# Mutating a nanobody against a Cohnella adhesin

The starting design is a 114-residue nanobody that meets its target mainly through its CDR2 loop. The target is an adhesin from Cohnella, possibly just one domain of it.

Target sequence: MKISDEAKVILTSALAENDCDCLRVISEAYCCGPELSFELNKRQAHDTATTINGIVVVMDAQTTSKAENITITTNDVGELVMEDAGPSCCS

Starting nanobody: DVQLQESGGGLVQAGGSLRLSCAASGSTRGDYNAGWWRQAPGKEREFVARIQIYFAPQLADSVKGRFTISIDSAENTLALQMNRLKPEDTAVYYCFALQSGDYWGQGTQVTVSS

Predicted complex (target, then binder):
Amino acid sequence: MKISDEAKVILTSALAENDCDCLRVISEAYCCGPELSFELNKRQAHDTATTINGIVVVMDAQTTSKAENITITTNDVGELVMEDAGPSCCS
Amino acid sequence: DVQLQESGGGLVQAGGSLRLSCAASGSTRGDYNAGWWRQAPGKEREFVARIQIYFAPQLADSVKGRFTISIDSAENTLALQMNRLKPEDTAVYYCFALQSGDYWGQGTQVTVSS
């Protein structure tokens, strides 16, 4: 998983505004939809965290595999975008 | 407790538009992961659109360019604007919110006639 410098600026500000310290990545079991969702969170004692471009990211082992090809960047209006190089799956 | 209530469904001719709304009742939270799913008869429930705070909206490929998802901050409601509707869009549409326990609405029927 990668986080662009532009996304880092937004995430850092968003975490501070919400009194949070990590980005939690959650696996979703969707048919023909996004496999991952994101939450701003407070890190728990049992969480496995890694630091990606200065952002503390929490995800379990199964989620780590799904997130391997994900890049968080920004669009032209400054919104976060999740770019997935892996295939979308309907099965 | 939070309950989600969908509205705005109905019968519309192909090429027409509908706007669905999802209202949360009870204790509302700053829910940052909410969206719409749909289920046609005899099919599995499929993703339509979702919005997360700070992130650009995500839409299924089959509805990109036709549907728009938004949050009405004045009413604290989630909206799905559906344009250029096709008979294939006929389904029960469900609102959902993903936070400390997933919340789902009862569904609203959308029927698109040719």

Residues are numbered sequentially along each chain, not by an antibody scheme. Every structure here is computed, and every verdict on binding comes from a predicted score for the interface, not a measurement.

In CDR2, Tyr54 lies against the target's Ala14 and Leu40 and hydrogen-bonds to its helical Glu17 and Asn18. The nanobody's Tyr54 and Ala56 pair backbone to backbone with the target's Leu80, while Phe55 rests on the target's Phe38 and Leu80. Arg50 and Gln52 hydrogen-bond along the target strand from Leu36 to Phe38. From the framework, Trp37 meets the target's Tyr30, and Phe47 its Gly33 and Pro34.

Each mutant is built on the best design so far, the incumbent, and compared with it.

## What does N33Y/R50Y/A56G do?

It scores far below the starting design. No reliable pose emerges, so the new contacts are unknown. The mutations enlarge CDR1's Asn33, remove Arg50's hydrogen-bonding side chain and make the backbone at Ala56 more flexible. Any of these could be responsible.

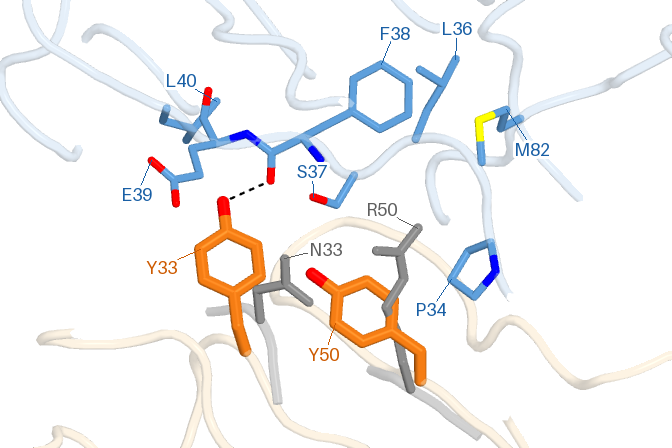
R50Y and N33Y near the target's Pro34, Leu36 and Ser37, with old side chains gray, new ones orange and target residues blue. In every panel, a dashed line is a polar contact in that particular model; a bond that most other predictions lack is treated as absent in the text.

## Does Q58W make a difference?

The score is about level, and the starting design stays. In CDR2, Gln58 only grazes the target's Pro34 and Met82. Tryptophan settles against both, but the added contact brings no evident gain.

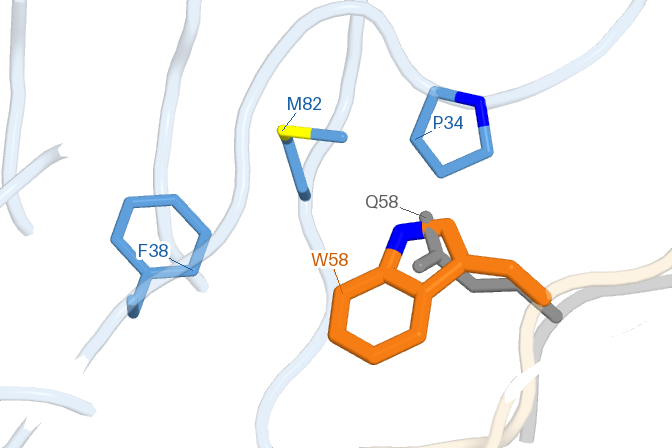
Q58W with the target's Pro34, Phe38 and Met82.

## How does N33L/L98R fare?

Predicted affinity is higher, making this the incumbent. In CDR3, Leu98 only brushed the target's Glu39, whereas Arg98 forms a salt bridge with its Glu28. Leu33 remains lightly engaged. The nanobody's Gln52 gains contact with the target's Ser37, while Arg50 loses its hydrogen bond there. The charge pair is the likeliest benefit, though it is not tested alone.

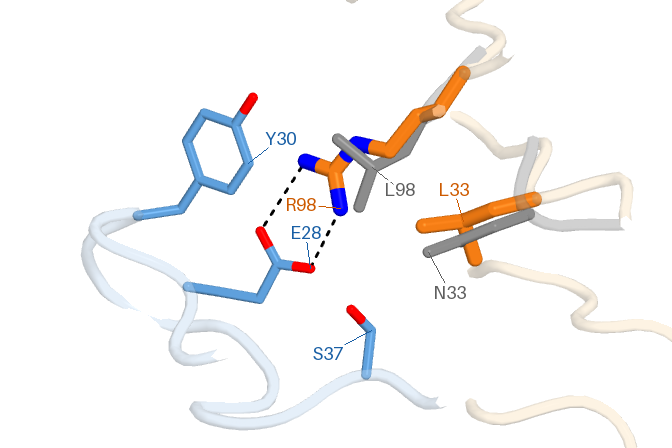
L98R and N33L with the target's Glu28, Tyr30 and Ser37.

## What comes of Y32N/A34M/Q52M?

This mutant is superior by the score and takes over. Met52 trades glutamine's hydrogen bond to the target's Phe38 backbone for packing against that residue, plausibly a good use of a flexible, nonpolar side chain. In CDR1, Asn32 reaches the target's Glu39, where tyrosine had no stable contact, and position 34 stays off the interface. Phe55 also picks up the target's Ile72. The credit cannot be divided among the mutations.

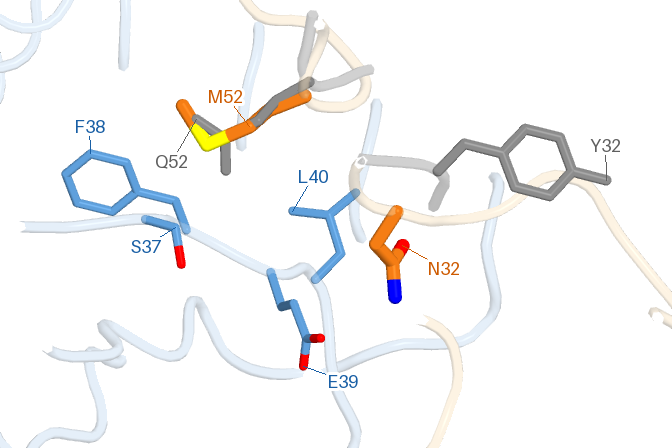
Q52M and Y32N along the target's Ser37, Phe38, Glu39 and Leu40.

## And D31F on its own?

It scores above the incumbent and replaces it. Neither aspartate nor phenylalanine at this CDR1 position holds a contact with the target. Elsewhere, the target's Tyr30 gains the nanobody's Phe47 as a partner and loses its Trp104. The contacts do not clearly explain the gain.

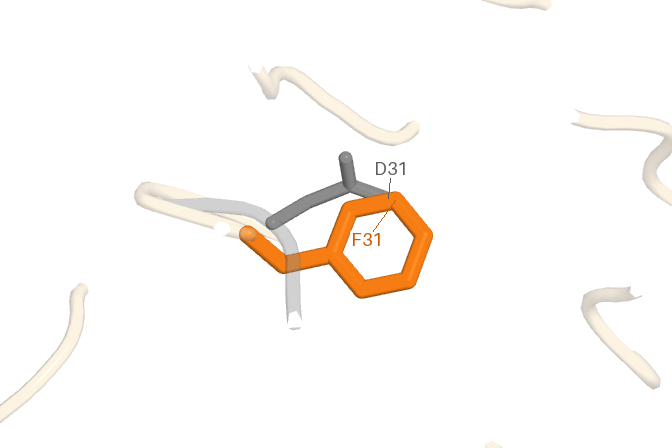
D31F, with no target residue close enough to draw.

## Where does R50Y/Y54M/F55V land?

It lands far below the incumbent, with no dependable pose. Gone are the side chains of Arg50, which by now also hydrogen-bonds to the target's Tyr30, and of both CDR2 aromatics. Methionine cannot replace Tyr54's hydroxyl, and valine presumably fills less of Phe55's hydrophobic site.

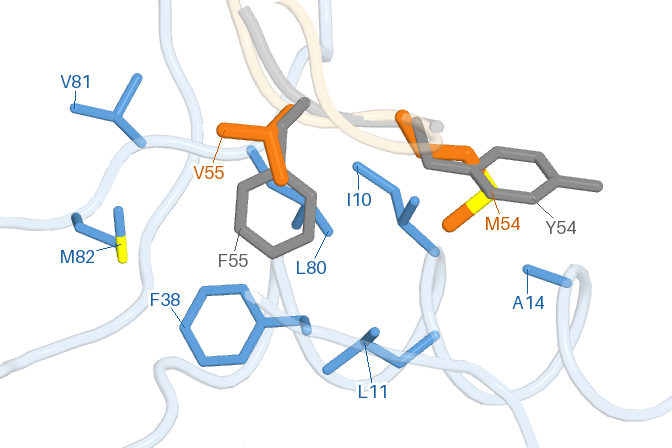
Y54M and F55V near the target's Ala14, Phe38 and Leu80.

## Does G30R matter?

Predicted affinity is essentially unchanged, so the nanobody keeps Gly30. Neither residue at this CDR1 position engages the target steadily, and the added charge finds no lasting partner.

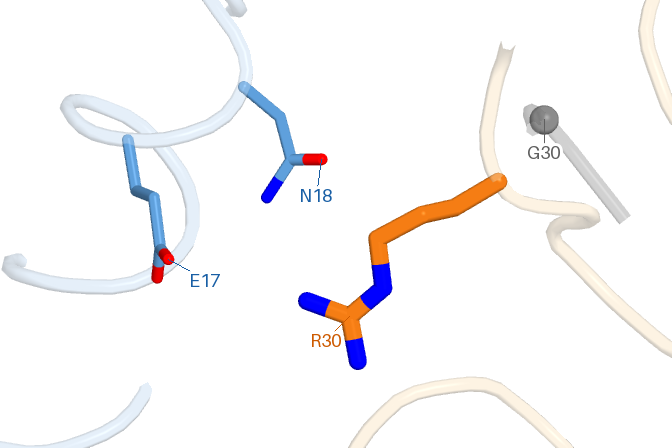
G30R with the target's Glu17 and Asn18.

## What happens with L33F/Y54P/R98M?

The mutant is far inferior by the score. Pro54 still lies against the target's Ala14 and Leu40, but loses the hydrogen bonds to its Glu17, Asn18 and Leu80. Proline has neither a hydroxyl nor a backbone NH to offer. Met98 exchanges the salt bridge for contact with the target's Ile26, and Phe33 leans on its Ser37. Nonpolar contact seems a poor substitute for the lost polar bonds.

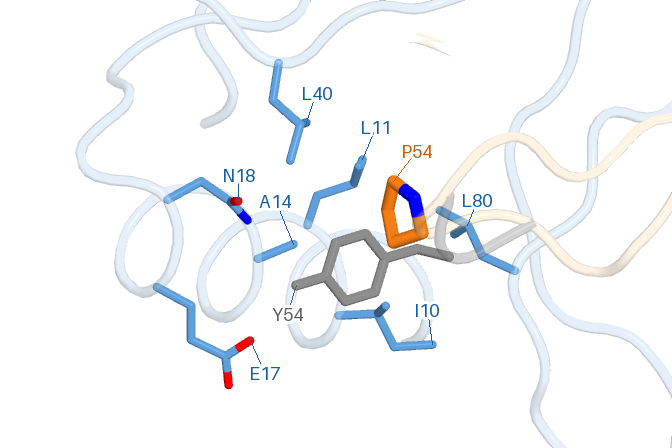
Y54P with the target's Ala14, Glu17, Asn18, Leu40 and Leu80.

## How about L33V/Y54W/F55W?

Predicted affinity is much lower. Trp54 keeps the backbone pairing with the target's Leu80 but not the hydrogen bonds to its Glu17 and Asn18. Trp55 spreads onto the target's Val81 and Met82, while Val33 loses touch with the target. The larger rings apparently fail to compensate for what is lost.

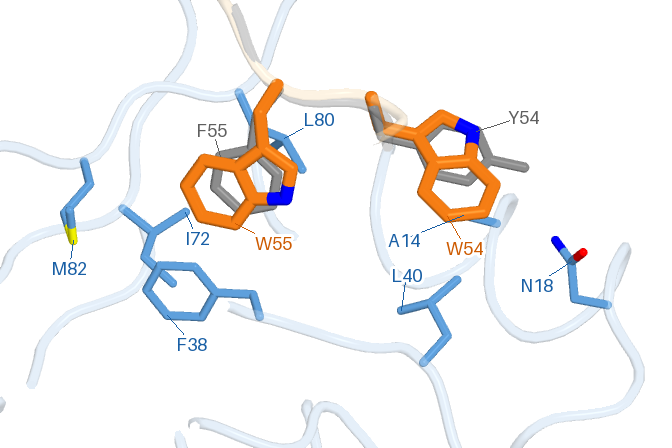
Y54W and F55W among the target's Ala14, Asn18, Phe38, Ile72 and Leu80.

## What is the effect of L33N/F55I?

The score falls far below the incumbent's, and the pose is unresolved. Position 33 returns to its original asparagine, which was compatible with a pose at the start. That points toward F55I, although it is not isolated: branched isoleucine may fit the target's Phe38, Ile72 and Leu80 less well than a flat ring.

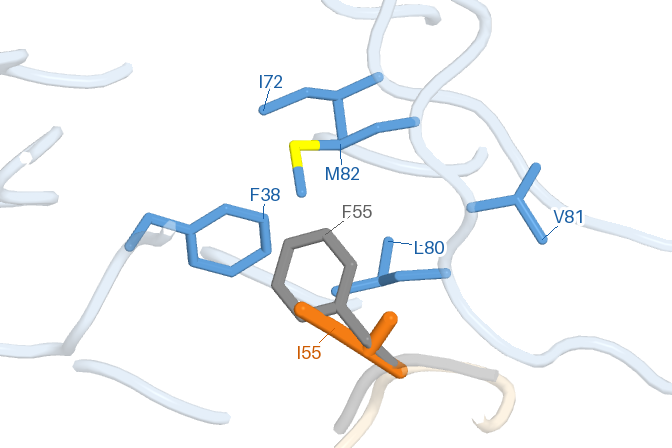
F55I with the target's Phe38, Ile72 and Leu80.

## How does L33Y/R50N compare?

It is inferior by the score. The shorter Asn50 just reaches the target's Pro34, giving up arginine's hydrogen bonds to its Tyr30 and Leu36. Tyr33 presses on the target's Ser37, and Asn32 loses its hydrogen bond to the target's Glu39. Either mutation could carry the cost.

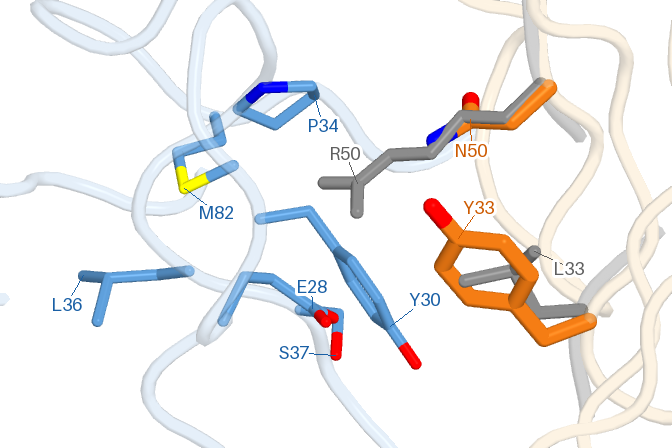
R50N and L33Y near the target's Tyr30, Pro34, Leu36 and Ser37.

## Does G101N change anything?

The two designs score about alike, and the incumbent stands. This CDR3 position makes no consistent contact with the target as either glycine or asparagine.

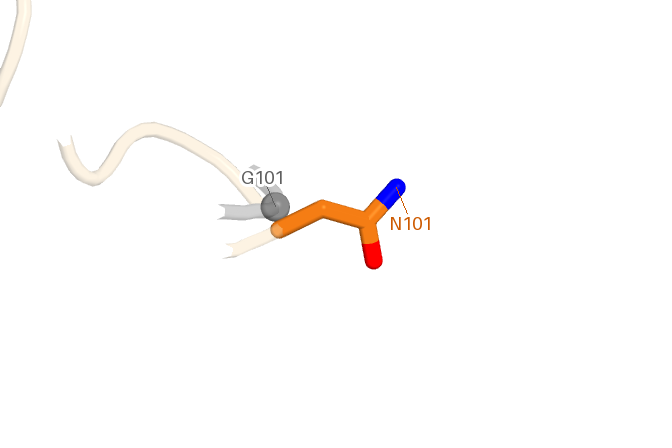
G101N, with no target residue near enough to show.

## What follows from R50E/M52F/Y54G?

Predicted affinity drops sharply. Gly54 keeps the backbone bond to the target's Leu80 but has no side chain for the helix. Glu50 loses arginine's hydrogen bonds and adds negative charge against an already acidic target. Phe52 lies along the target's Phe38, Glu39 and Leu40, which is not enough to rescue the combination.

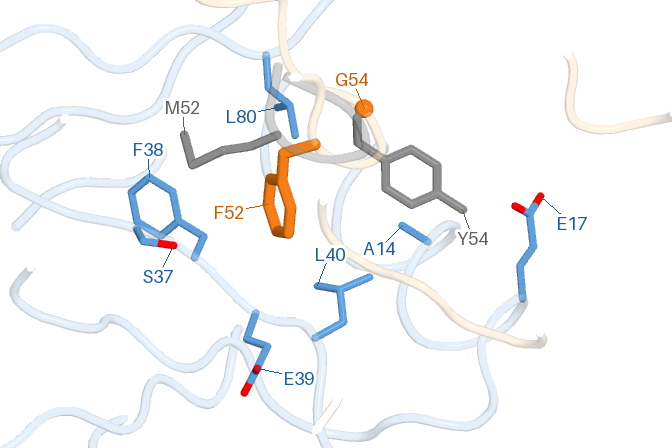
Y54G and M52F with the target's Ala14, Glu17, Phe38, Leu40 and Leu80.

## What does N32S/Q58E bring?

It roughly ties with the incumbent and is not kept. Ser32 touches and hydrogen-bonds to the target's Glu39 just as Asn32 does, suggesting that either small polar residue serves. Glu58, like glutamine, only skims the target's Pro34 and Met82.

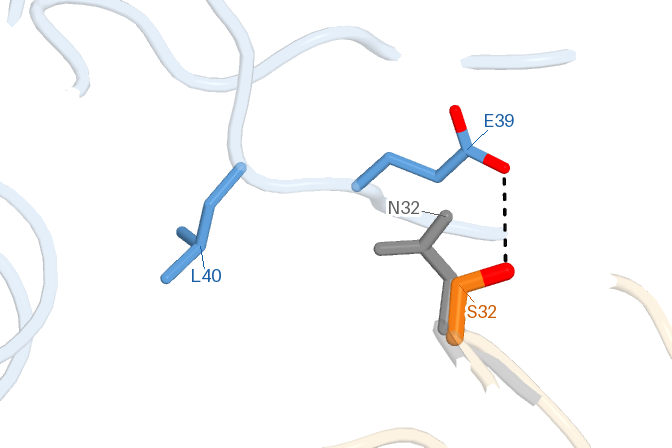
N32S with the target's Glu39 and Leu40.

## Is T28I/R29S any different?

There is little difference by the score, and neither mutation is retained. Both CDR1 positions lack steady target contacts before and after. Asn32's hydrogen bond to the target's Glu39 disappears without evident cost.

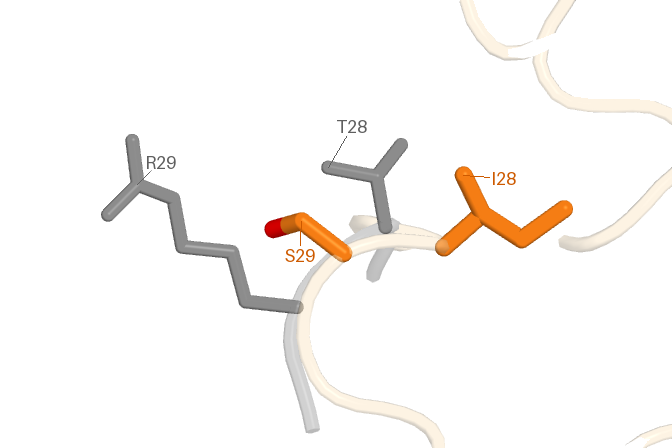
T28I and R29S, with no target residue within drawing range.

## What does L33F do alone?

This mutant scores below the incumbent. Phenylalanine sits against the target's Ser37, which leucine only grazes, so closer contact is not necessarily helpful. A bulky ring may crowd this polar spot, which would also fit the lower scores of the mutants carrying Tyr33.

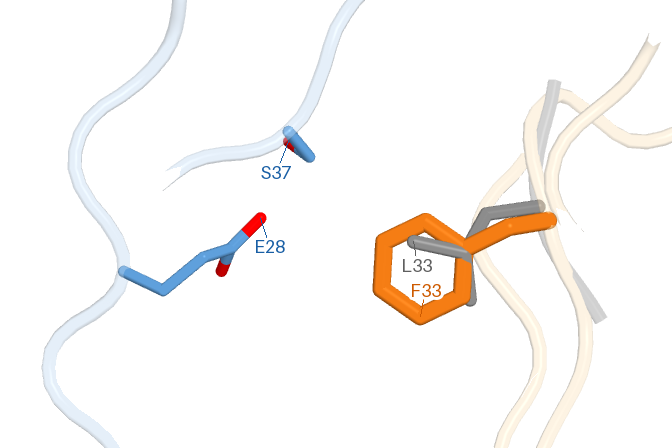
L33F with the target's Glu28 and Ser37.

## How does Y54D/A56G/R98L turn out?

It is markedly inferior by the score. The nanobody adopts a different pose, with both 54 and 56 losing their backbone pairing to the target's Leu80. Leu98 ends up on the target's Ala14, without the salt bridge. Removing anchors in both CDR2 and CDR3 probably lets the binder shift.

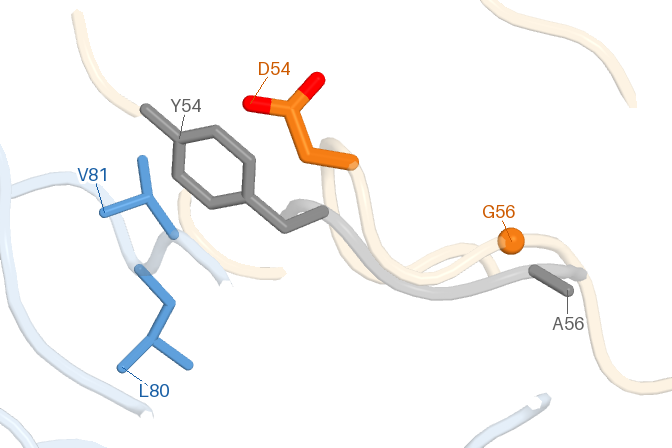
Y54D and A56G near the target's Leu80 and Val81, with the old binder laid onto the new pose.

## And R29D/I53K/Q58E?

Predicted affinity is higher, and all three mutations are carried forward. In CDR2, Lys53 hydrogen-bonds to the target's Asn18, where isoleucine had no stable contact. Asp29 stays off the interface, Glu58 remains marginal, and Asn32 loses its hydrogen bond to the target's Glu39. Lysine's long, polar side chain is the most plausible source of the gain, though no mutant isolates it.

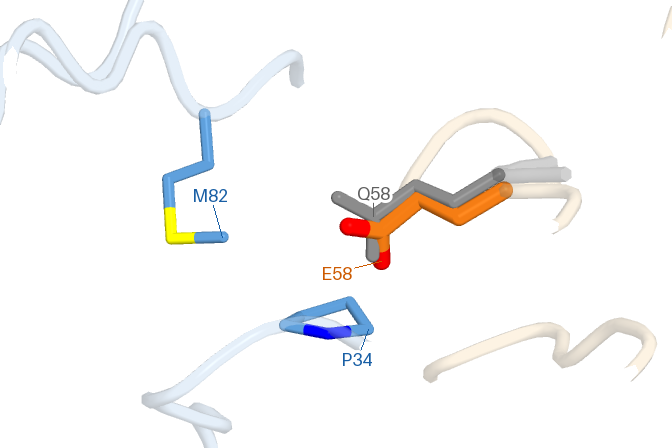
Q58E with the target's Pro34 and Met82.

## What is the result of Y54L/F55D/A56V?

It scores well below the incumbent, by a wide margin, and yields no trustworthy pose. Leu54 lacks tyrosine's hydroxyl, Asp55 puts a charge where phenylalanine met hydrophobic residues, and Val56 adds bulk beside the backbone pairing. Each is a plausible liability.

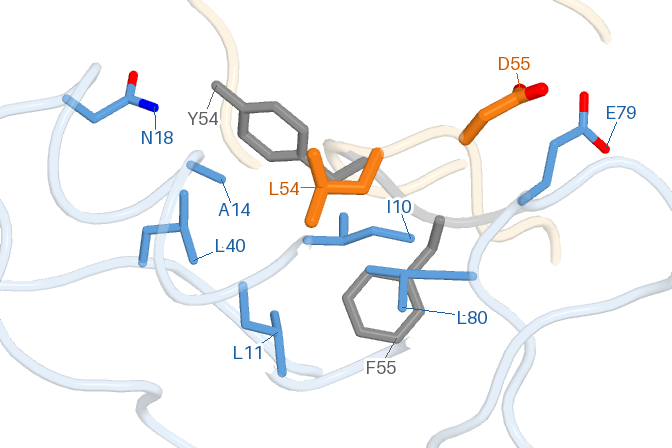
Y54L and F55D near the target's Ala14, Asn18, Leu40 and Leu80.

## What does this target want from a binder?

The best design carries R29D/D31F/Y32N/N33L/A34M/Q52M/I53K/Q58E/L98R. It scores far above the start, and its predicted interface is confident.

Final nanobody: DVQLQESGGGLVQAGGSLRLSCAASGSTDGFNLMGWWRQAPGKEREFVARIMKYFAPELADSVKGRFTISIDSAENTLALQMNRLKPEDTAVYYCFARQSGDYWGQGTQVTVSS

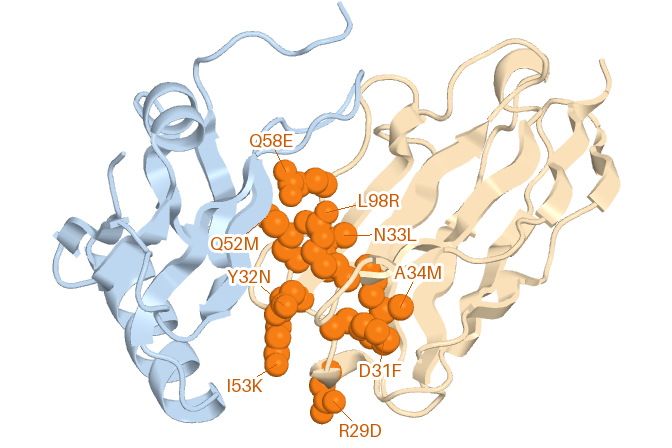
The final complex, with the target pale blue, the binder pale orange and side chains that differ from the start as orange spheres.

The predictions favor keeping the CDR2 core. Tyr54 combines a ring for the target's Ala14 and Leu40 with a hydroxyl for its Glu17 and Asn18. Phe55 fits the hydrophobic patch formed by the target's Phe38, Ile72 and Leu80. Ala56 continues the backbone pairing, and Arg50 reaches the target's Leu36 backbone. Every mutant that alters these positions scores lower, though always with several mutations at once.

Around that core, the favored designs have long, positive side chains at 98, for the target's Glu28, and at 53, for its Asn18. They place methionine at 52 against the target's Phe38 and a small polar residue at 32 beside its Glu39. The framework's Trp37 and Phe47 cover the target loop from Tyr30 to Pro34. Phe31 helps the score for reasons that remain unclear, while the substitutions tried at 28, 30, 58 and 101 seem to matter little.

The predictions argue against an aromatic ring at 33, against shrinking or enlarging the aromatics at 54 and 55, and against giving up hydrogen bonds or the salt bridge merely to add nonpolar contact.